# An antibody Fv against a bacterial HEAT repeat protein

The target was a bacterial HEAT repeat domain-containing protein: MIGSADEFVTLRSSGDPAEYRRAAHEEAPLAVWLAVIDGHPEYRKWVAHNKTVPLEVLDLLAGDEDAIVRLRVAGKRKVSDRILRRLADDSHESVRMRVARHRNASRETLRLLEQDSWDEVRKVVRDRLTD

The starting Fv, numbered sequentially along each chain, was: VH: QVQLVQSGAEVKKPGASVKVSCKASGYTFSLRYFHWVRQAPGQGLEWMGEIRFLLNYTNYNEKFNTRVTMTRDTSTSTVYMELSSLRSEDTAVYYCVLGEFIENTIIFAYWGQGTTVTVSS VL: DIQLTQSPSFLSASVGDRVTITCSASTSVSYIEWYQQKPGKAPKLLIYTTSNLQSGVPSRFSGSGSGTEFTLTISSLQPEDFATYYCHQGWTKNYTFGQGTKLEIK

Modelled complex:
């Protein structure tokens, strides 16, 4: 278990595969994730990358100002339809494309994208809604 | 125990601005959105917007988008809502609300006491 | 934008009555919440995610529904249940409340 924000940052920034694998796979207390998000904004995408990070933390990061962070959230297999729904009107088209392709996006969420400004998003959504 | 304490009642003239404060205590709220909800006399509840405390992210009801600003001060655990270009229909009780994450949804778990804003000529 | 329309807007009922309030959404939502508000007080959560009772809420309250139609039921009305009830959705970024249902004693 990762015990501090500094430990997470050290593990993630390590050249040792065993250490940055720990950063990707180990649990941490909620307070540790929050401390990384507050004190190490460049590592927020790596918080989203961690396989154990709680949905509540992913919900927080879905509102991040950095589109790369939001894109990472949209790519997580475990994100709920609620998070995807909030990302369905994201300003960044690549985030909306991730929503359109996501397995957990409900039909209702996909319908939010039927009139998307990007024609590739519309195609993906319409194909999924006809299946 | 979570407590949300709002600033006191305000009387304003049309065209003025009002800034309501909400100080949070007794709980960590860094994961939560603070929401502002208003209620005109004898009317229903109206959601005005939200601010993510940790990330300073805001999302406003489009009805208010050009007139509302929400800010926060992390050092004092305080959020603010400012409404400009006040009109008589802005007379209401303004509630500060703390969202809580439960079963993949955010519920309005904790409410401030409300701040009465009266807009009259 | 999702609009929530409650029915009825006003309801007069007696202690012991079964009361049903409906909430209709302008488009499908996954869940809604129900709030109770007494005069001069902030609203209080009753039901979250459509059908789950909040801690401390009596079992006479229940919620159901899906898609665009949701209901709040009070199986046997008590004196303390006379209040205004609101449905609420946070399905999209534009959170909305229903217009409210005032439940009065008669």
């Amino acid at each position: 278990m990762i015990g501090s924000a500094d430990e997470f940052v050290t593990l993630r920034s390590s050249g040792d595969p065993a250490e940055y694998r720990r950063a990707a796979h180990e649990e941490a207390p909620l307070a540790v994730w929050l401390a990384v998000i507050d004190g190490h904004p460049e590592y927020r995408k790596w918080v989203a990358h961690n396989k154990t990070v709680p949905l509540e933390v992913l919900d927080l990061l879905a509102g991040d100002e950095d589109a790369i962070v939001r894109l990472r959230v949209a790519g997580k297999r475990k994100v709920s339809d609620r998070i995807l729904r909030r990302l369905a009107d994201d300003s960044h088209e690549s985030v909306r494309m991730r929503v359109a392709r996501h397995r957990n996006a409900s039909r209702e969420t996909l319908r939010l994208l039927e009139q998307d400004s990007w024609d590739e998003v519309r195609k993906v959504v319409r194909d999924r809604l006809t299946d | 125990q979570v407590q949300l304490v709002q600033s006191g009642a305000e009387v304003k003239k049309p065209g003025a601005s009002v800034k309501v404060s909400c100080k949070a205590s007794g709980y960590t709220f860094s994961l939560r959105y603070f929401h502002w909800v208003r209620q005109a006399p004898g009317q229903g509840l109206e959601w005005m917007g939200e601010i993510r405390f940790l990330l300073n992210y805001t999302n406003y009801n489009e009805k208010f988008n050009t007139r509302v600003t929400m800010t926060r001060d992390t050092s004092t655990s305080t959020v603010y809502m400012e409404l400009s270009s006040l009109r008589s229909e802005d007379t209401a009780v303004y509630y500060c609300v703390l969202g809580e994450f439960i079963e993949n949804t955010i519920i309005f778990a904790y409410w401030g006491q409300g701040t009465t804003v009266t807009v009259s000529s | 934008d999702i609009q929530l329309t409650q029915s009825p807007s006003f309801l007069s009922a007696s202690v012991g009555d079964r009361v049903t309030i409906t909430c209709s959404a302008s488009t499908s939502v996954s869940y809604i919440e129900w709030y109770q508000q007494k005069p001069g007080k902030a609203p209080k959560l009753l039901i979250y995610t459509t059908s789950n009772l909040q801690s401390g809420v009596p079992s006479r309250f229940s919620g159901s529904g899906s898609g665009t139609e949701f209901t709040l039921t009070i199986s046997s009305l008590q004196p303390e249940d006379f209040a205004t009830y609101y449905c609420h959705q946070g399905w999209t970024k534009n959170y909305t409340f229903g217009q409210g249902t005032k439940l009065e004693i008669k």

All structures and binding effects described here came from computational prediction, and none was measured.

## The heavy-chain loops

Heavy-chain R32D was predicted to bind the target far more loosely than the starting sequence. The CDR-H1 arginine had packed against target E56 and formed a salt bridge with it, whereas the aspartate design could not be placed reliably. Putting a carboxylate beside an acidic helix probably turned attraction into repulsion.

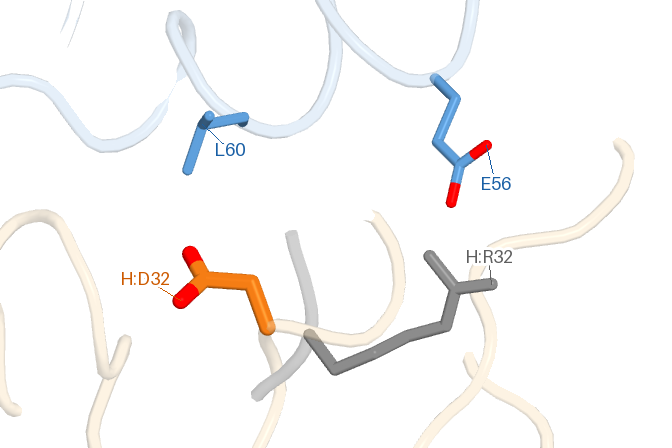
Heavy-chain R32D laid onto the earlier pose near target E56 and L60, with the old side chain gray, the new one orange and target residues blue. In every panel, a dashed line is a polar contact in that particular model; the text counts only contacts that most of the models share.

Heavy-chain F101L behaved in the model as a severely compromised binder. The CDR-H3 phenylalanine had rested on target L55, E56 and D59, and with leucine no convincing pose emerged. Leucine kept the hydrophobic character, so the ring's size or flat shape seemed to matter.

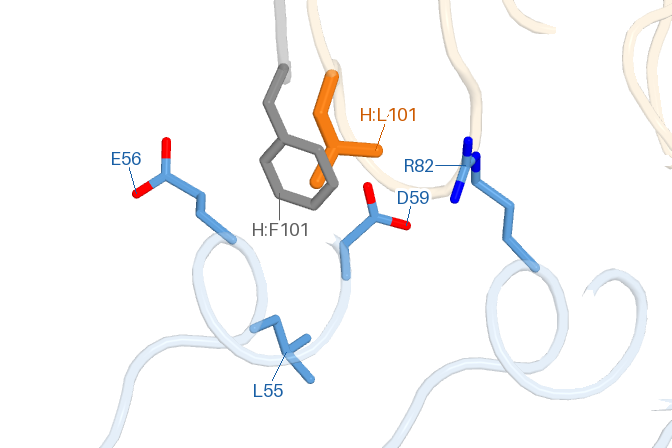
Heavy-chain F101L with target L55, E56, D59 and R82.

The predicted effect of heavy-chain L55R on affinity was strongly detrimental. This CDR-H2 leucine had lain against target L60 and D64, and the mutant had no dependable binding geometry. An arginine might have been expected to pair with that aspartate, but compact nonpolar packing was apparently worth more.

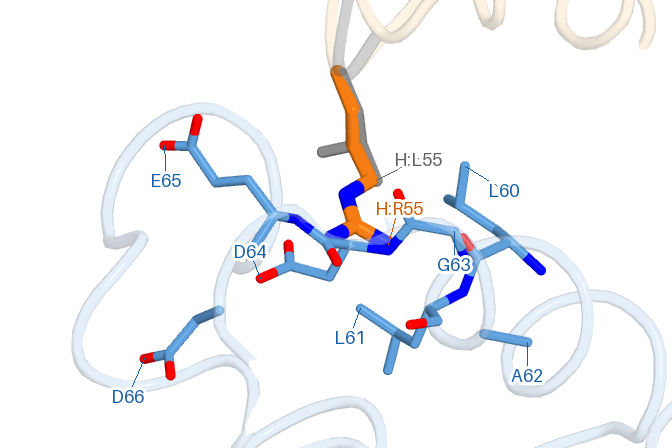
Heavy-chain L55R laid onto the earlier pose beside target residues L60 through D66.

With heavy-chain N104G in place, modelled binding was worse than for the parent sequence. The CDR-H3 asparagine had only grazed target L55 and R82, yet the glycine design's pose was uncertain. Such light contacts explained little, though glycine may have made the loop too flexible. The starting Fv remained the parent sequence.

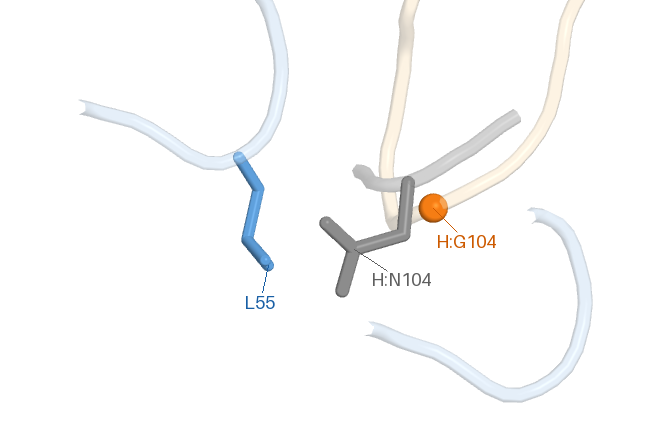
Heavy-chain N104G beside target L55.

## The light chain opposite target R82 and R85

Light-chain G90S gave a large predicted affinity gain and was carried forward. The backbone of the CDR-L3 glycine had hydrogen-bonded to target R82, while the serine merely brushed R82 and R86. Elsewhere, heavy-chain R52 gained a hydrogen bond to the backbone of target L60 and lost its salt bridge with target D59. These exchanges did not account for so large a gain. Serine, being less flexible than glycine, may have steadied the loop.

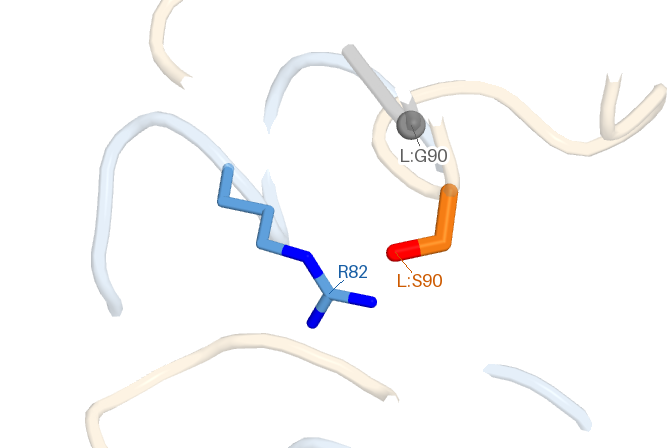
Light-chain G90S beside target R82.

Light-chain S28A was predicted to bind much like the new parent sequence and was not kept. The CDR-L1 serine had touched target E108 and made a hydrogen bond from its backbone to target R85. Alanine retained only the E108 contact, suggesting that neither that bond nor the hydroxyl contributed much.

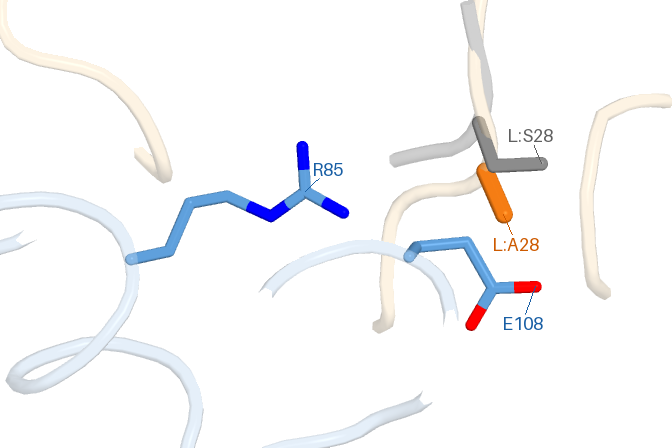
Light-chain S28A with target R85 and E108.

## The heavy chain around the target's acidic helix

Heavy-chain F101R behaved as a much poorer binder in the prediction. The ring's packing on target L55, E56 and D59 gave way to an unresolved pose. Although two of those partners were acidic, a positive charge did not appear to substitute for a broad, rigid surface against the helix.

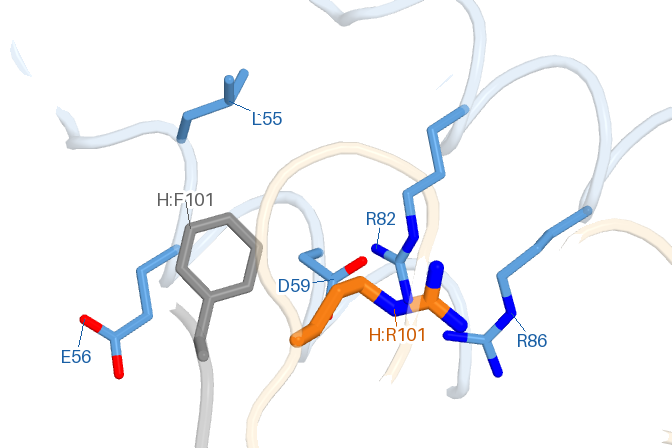
Heavy-chain F101R laid onto the earlier pose with target L55, E56, D59, R82 and R86.

The computed effect of heavy-chain S30D on affinity was detrimental. The CDR-H1 serine had made only glancing contact with target L34, and the aspartate found no consistent partner. The contacts offered little explanation, but extra negative charge may have been unwelcome near this acidic face.

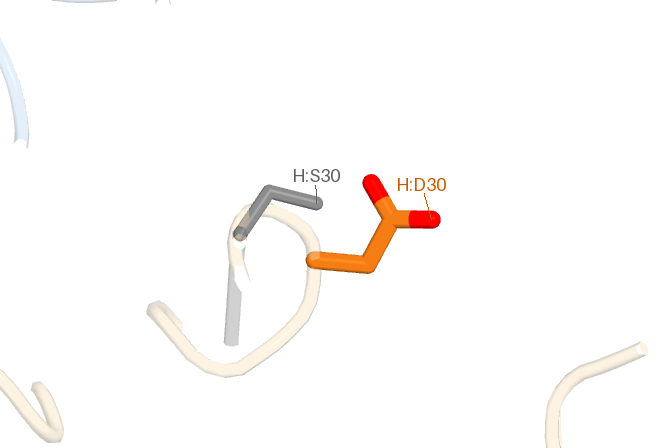
Heavy-chain S30D, with the old binder laid onto the new pose and no target residue close enough to draw.

With heavy-chain Y33G, the Fv was expected to engage the target less well than the parent sequence did. The CDR-H1 tyrosine had hydrogen-bonded to target D59 and the backbone of L60 while packing against L60, and glycine preserved none of this. Its neighbours changed too: heavy-chain L31 picked up target L30, L34 and E56, while heavy-chain R32 lost its E56 salt bridge and its packing on L34 and L60. The new contacts apparently could not replace a side chain that both packed and hydrogen-bonded.

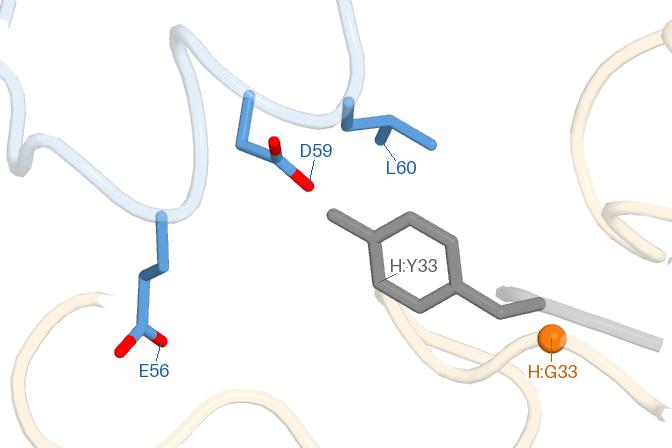
Heavy-chain Y33G with target E56, D59 and L60.

Heavy-chain R52V led to a predicted affinity loss. The CDR-H2 arginine had packed on target L60 and hydrogen-bonded to the backbone of both D59 and L60, whereas valine scarcely reached L60. The mutation removed a positive charge from the vicinity of target R86, but any relief seemed smaller than the cost of the lost bonds and packing.

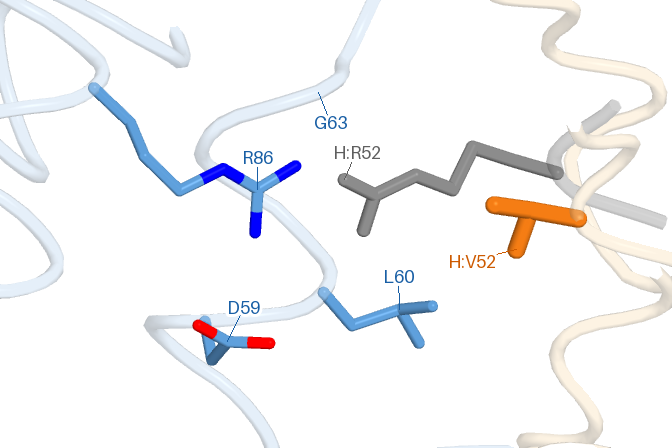
Heavy-chain R52V with target D59, L60, G63 and R86.

Heavy-chain N104D was predicted to bind more tightly, and it joined light-chain G90S in the parent sequence. In the G90S background, the asparagine had hydrogen-bonded to target S80 and packed against R82. Aspartate kept both contacts and added packing on target L55 and a hydrogen bond from its own backbone to R82. A negative charge of nearly the same shape plausibly suited the nearby arginine and helped seat CDR-H3.

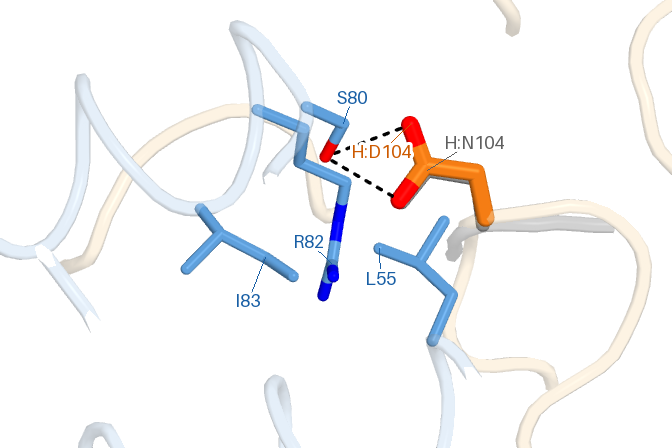
Heavy-chain N104D with target L55, S80, R82 and I83.

Heavy-chain L31I behaved as an improved binder in the model and was also retained. The CDR-H1 leucine had made no lasting contact, but isoleucine settled against target E56 and L60, and heavy-chain Y33 gained a hydrogen bond to the backbone of target D59. Branching closer to the main chain may have favored a better-fitting loop conformation. Heavy-chain R32 meanwhile lost its salt bridge with target E56 and its packing on L34 and L60. That bridge was therefore dispensable here, so the earlier R32D penalty may have owed more to the added acid than to the missing bridge.

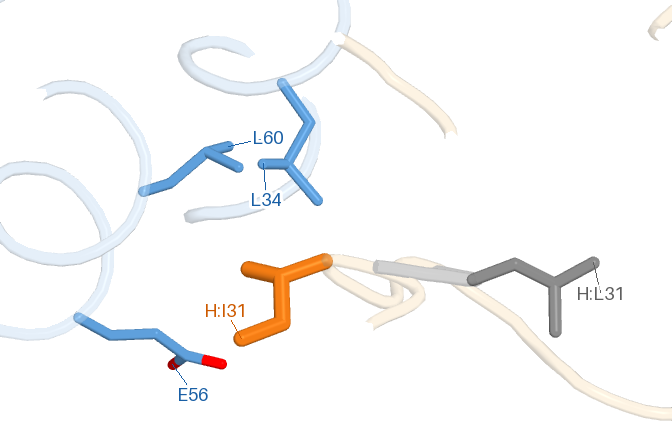
Heavy-chain L31I, with the old binder laid onto the new pose, near target L34, E56 and L60.

The expected effect of heavy-chain F101I on affinity was sharply detrimental. Isoleucine still touched target E56 and D59 but, unlike phenylalanine, missed target L55, which heavy-chain D104 also released. The backbone hydrogen bond from light-chain S90 moved from target R82 to R86, light-chain W91 gained one to target R85, and light-chain S28 left target E108. Taken with the leucine and arginine designs, this suggested that the ring spanned the helix in a way that helped position both chains.

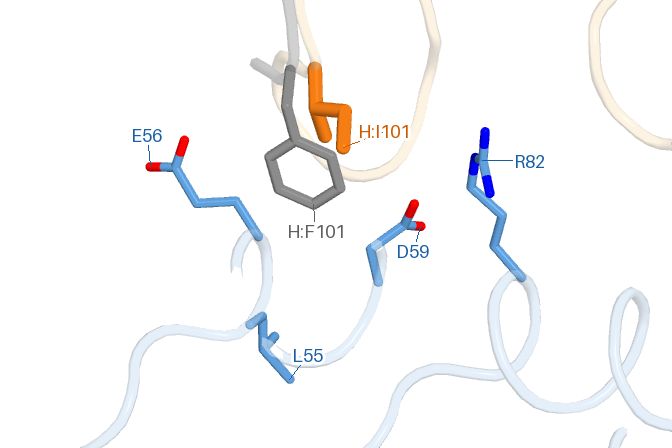
Heavy-chain F101I with target L55, E56, D59 and R82.

## The flanks at target L34 and E108

With heavy-chain L54Q in place, predicted binding was weaker than for the parent sequence. The CDR-H2 leucine had covered target L34 and D38, while glutamine lay against L60 instead. Heavy-chain Y33 also lost its packing on target L60 and its bond to the D59 backbone. The polar side chain probably matched the L34 patch poorly and disturbed the tyrosine from its new position.

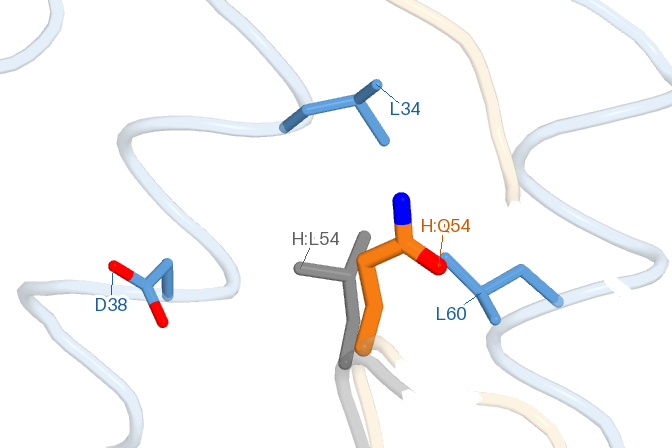
Heavy-chain L54Q with target L34, D38 and L60.

Light-chain S28T came out about level with the parent sequence in predicted affinity and was not adopted. Threonine leaned on target E108 as serine had. Like the alanine design, it pointed to a position tolerant of small side chains.

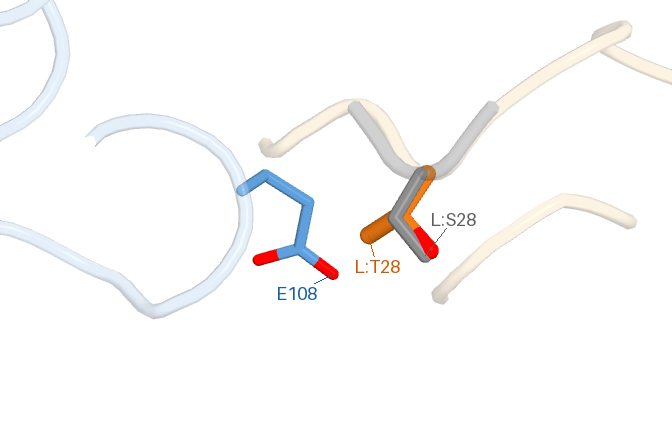
Light-chain S28T beside target E108.

## The whole interface

The best design combined heavy-chain L31I+N104D with light-chain G90S. It had a confidently modelled interface and was predicted to bind far better than the starting Fv.

Its sequence was: VH: QVQLVQSGAEVKKPGASVKVSCKASGYTFSIRYFHWVRQAPGQGLEWMGEIRFLLNYTNYNEKFNTRVTMTRDTSTSTVYMELSSLRSEDTAVYYCVLGEFIEDTIIFAYWGQGTTVTVSS VL: DIQLTQSPSFLSASVGDRVTITCSASTSVSYIEWYQQKPGKAPKLLIYTTSNLQSGVPSRFSGSGSGTEFTLTISSLQPEDFATYYCHQSWTKNYTFGQGTKLEIK

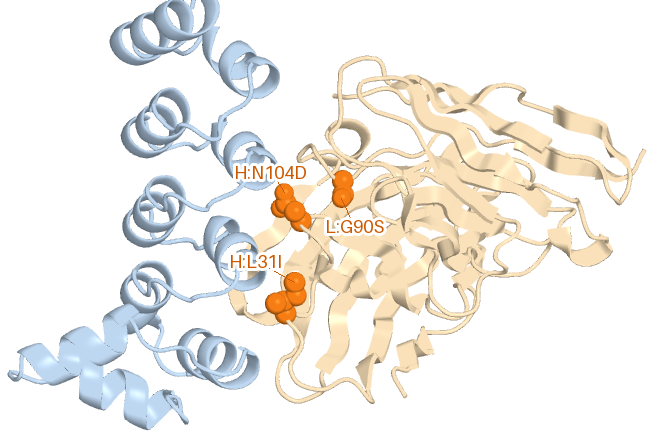
The final complex, with the target pale blue, the binder pale orange, and heavy-chain I31 and D104 and light-chain S90 as orange spheres.

The predictions favored a close heavy-chain fit around the target helix running from L55 to L60. That fit relied on an aromatic ring at heavy-chain 101, a tyrosine that packed and hydrogen-bonded at 33, and an arginine long enough to reach the target backbone at 52. Around these, the preferred heavy-chain residues were isoleucine at 31, leucines at 54 and 55, and aspartate at 104, facing target S80 and R82.

On the light chain, the models preferred serine to glycine at 90, for reasons the contacts left unclear, and accepted serine, alanine or threonine at 28. Light-chain W91 packed against target R82, R85 and E108, while salt bridges joined light-chain K93 to target D89 and heavy-chain E50 to target R86, although no mutation tested these three positions.

The predictions argued against acids at heavy-chain 30 and 32, glycine at 33 and 104, a short nonpolar residue at 52, polar or charged replacements for the two CDR-H2 leucines, and every substitute tried for heavy-chain F101. A complementary charge was favored where it preserved the side chain's shape, and disfavored where it displaced good nonpolar packing.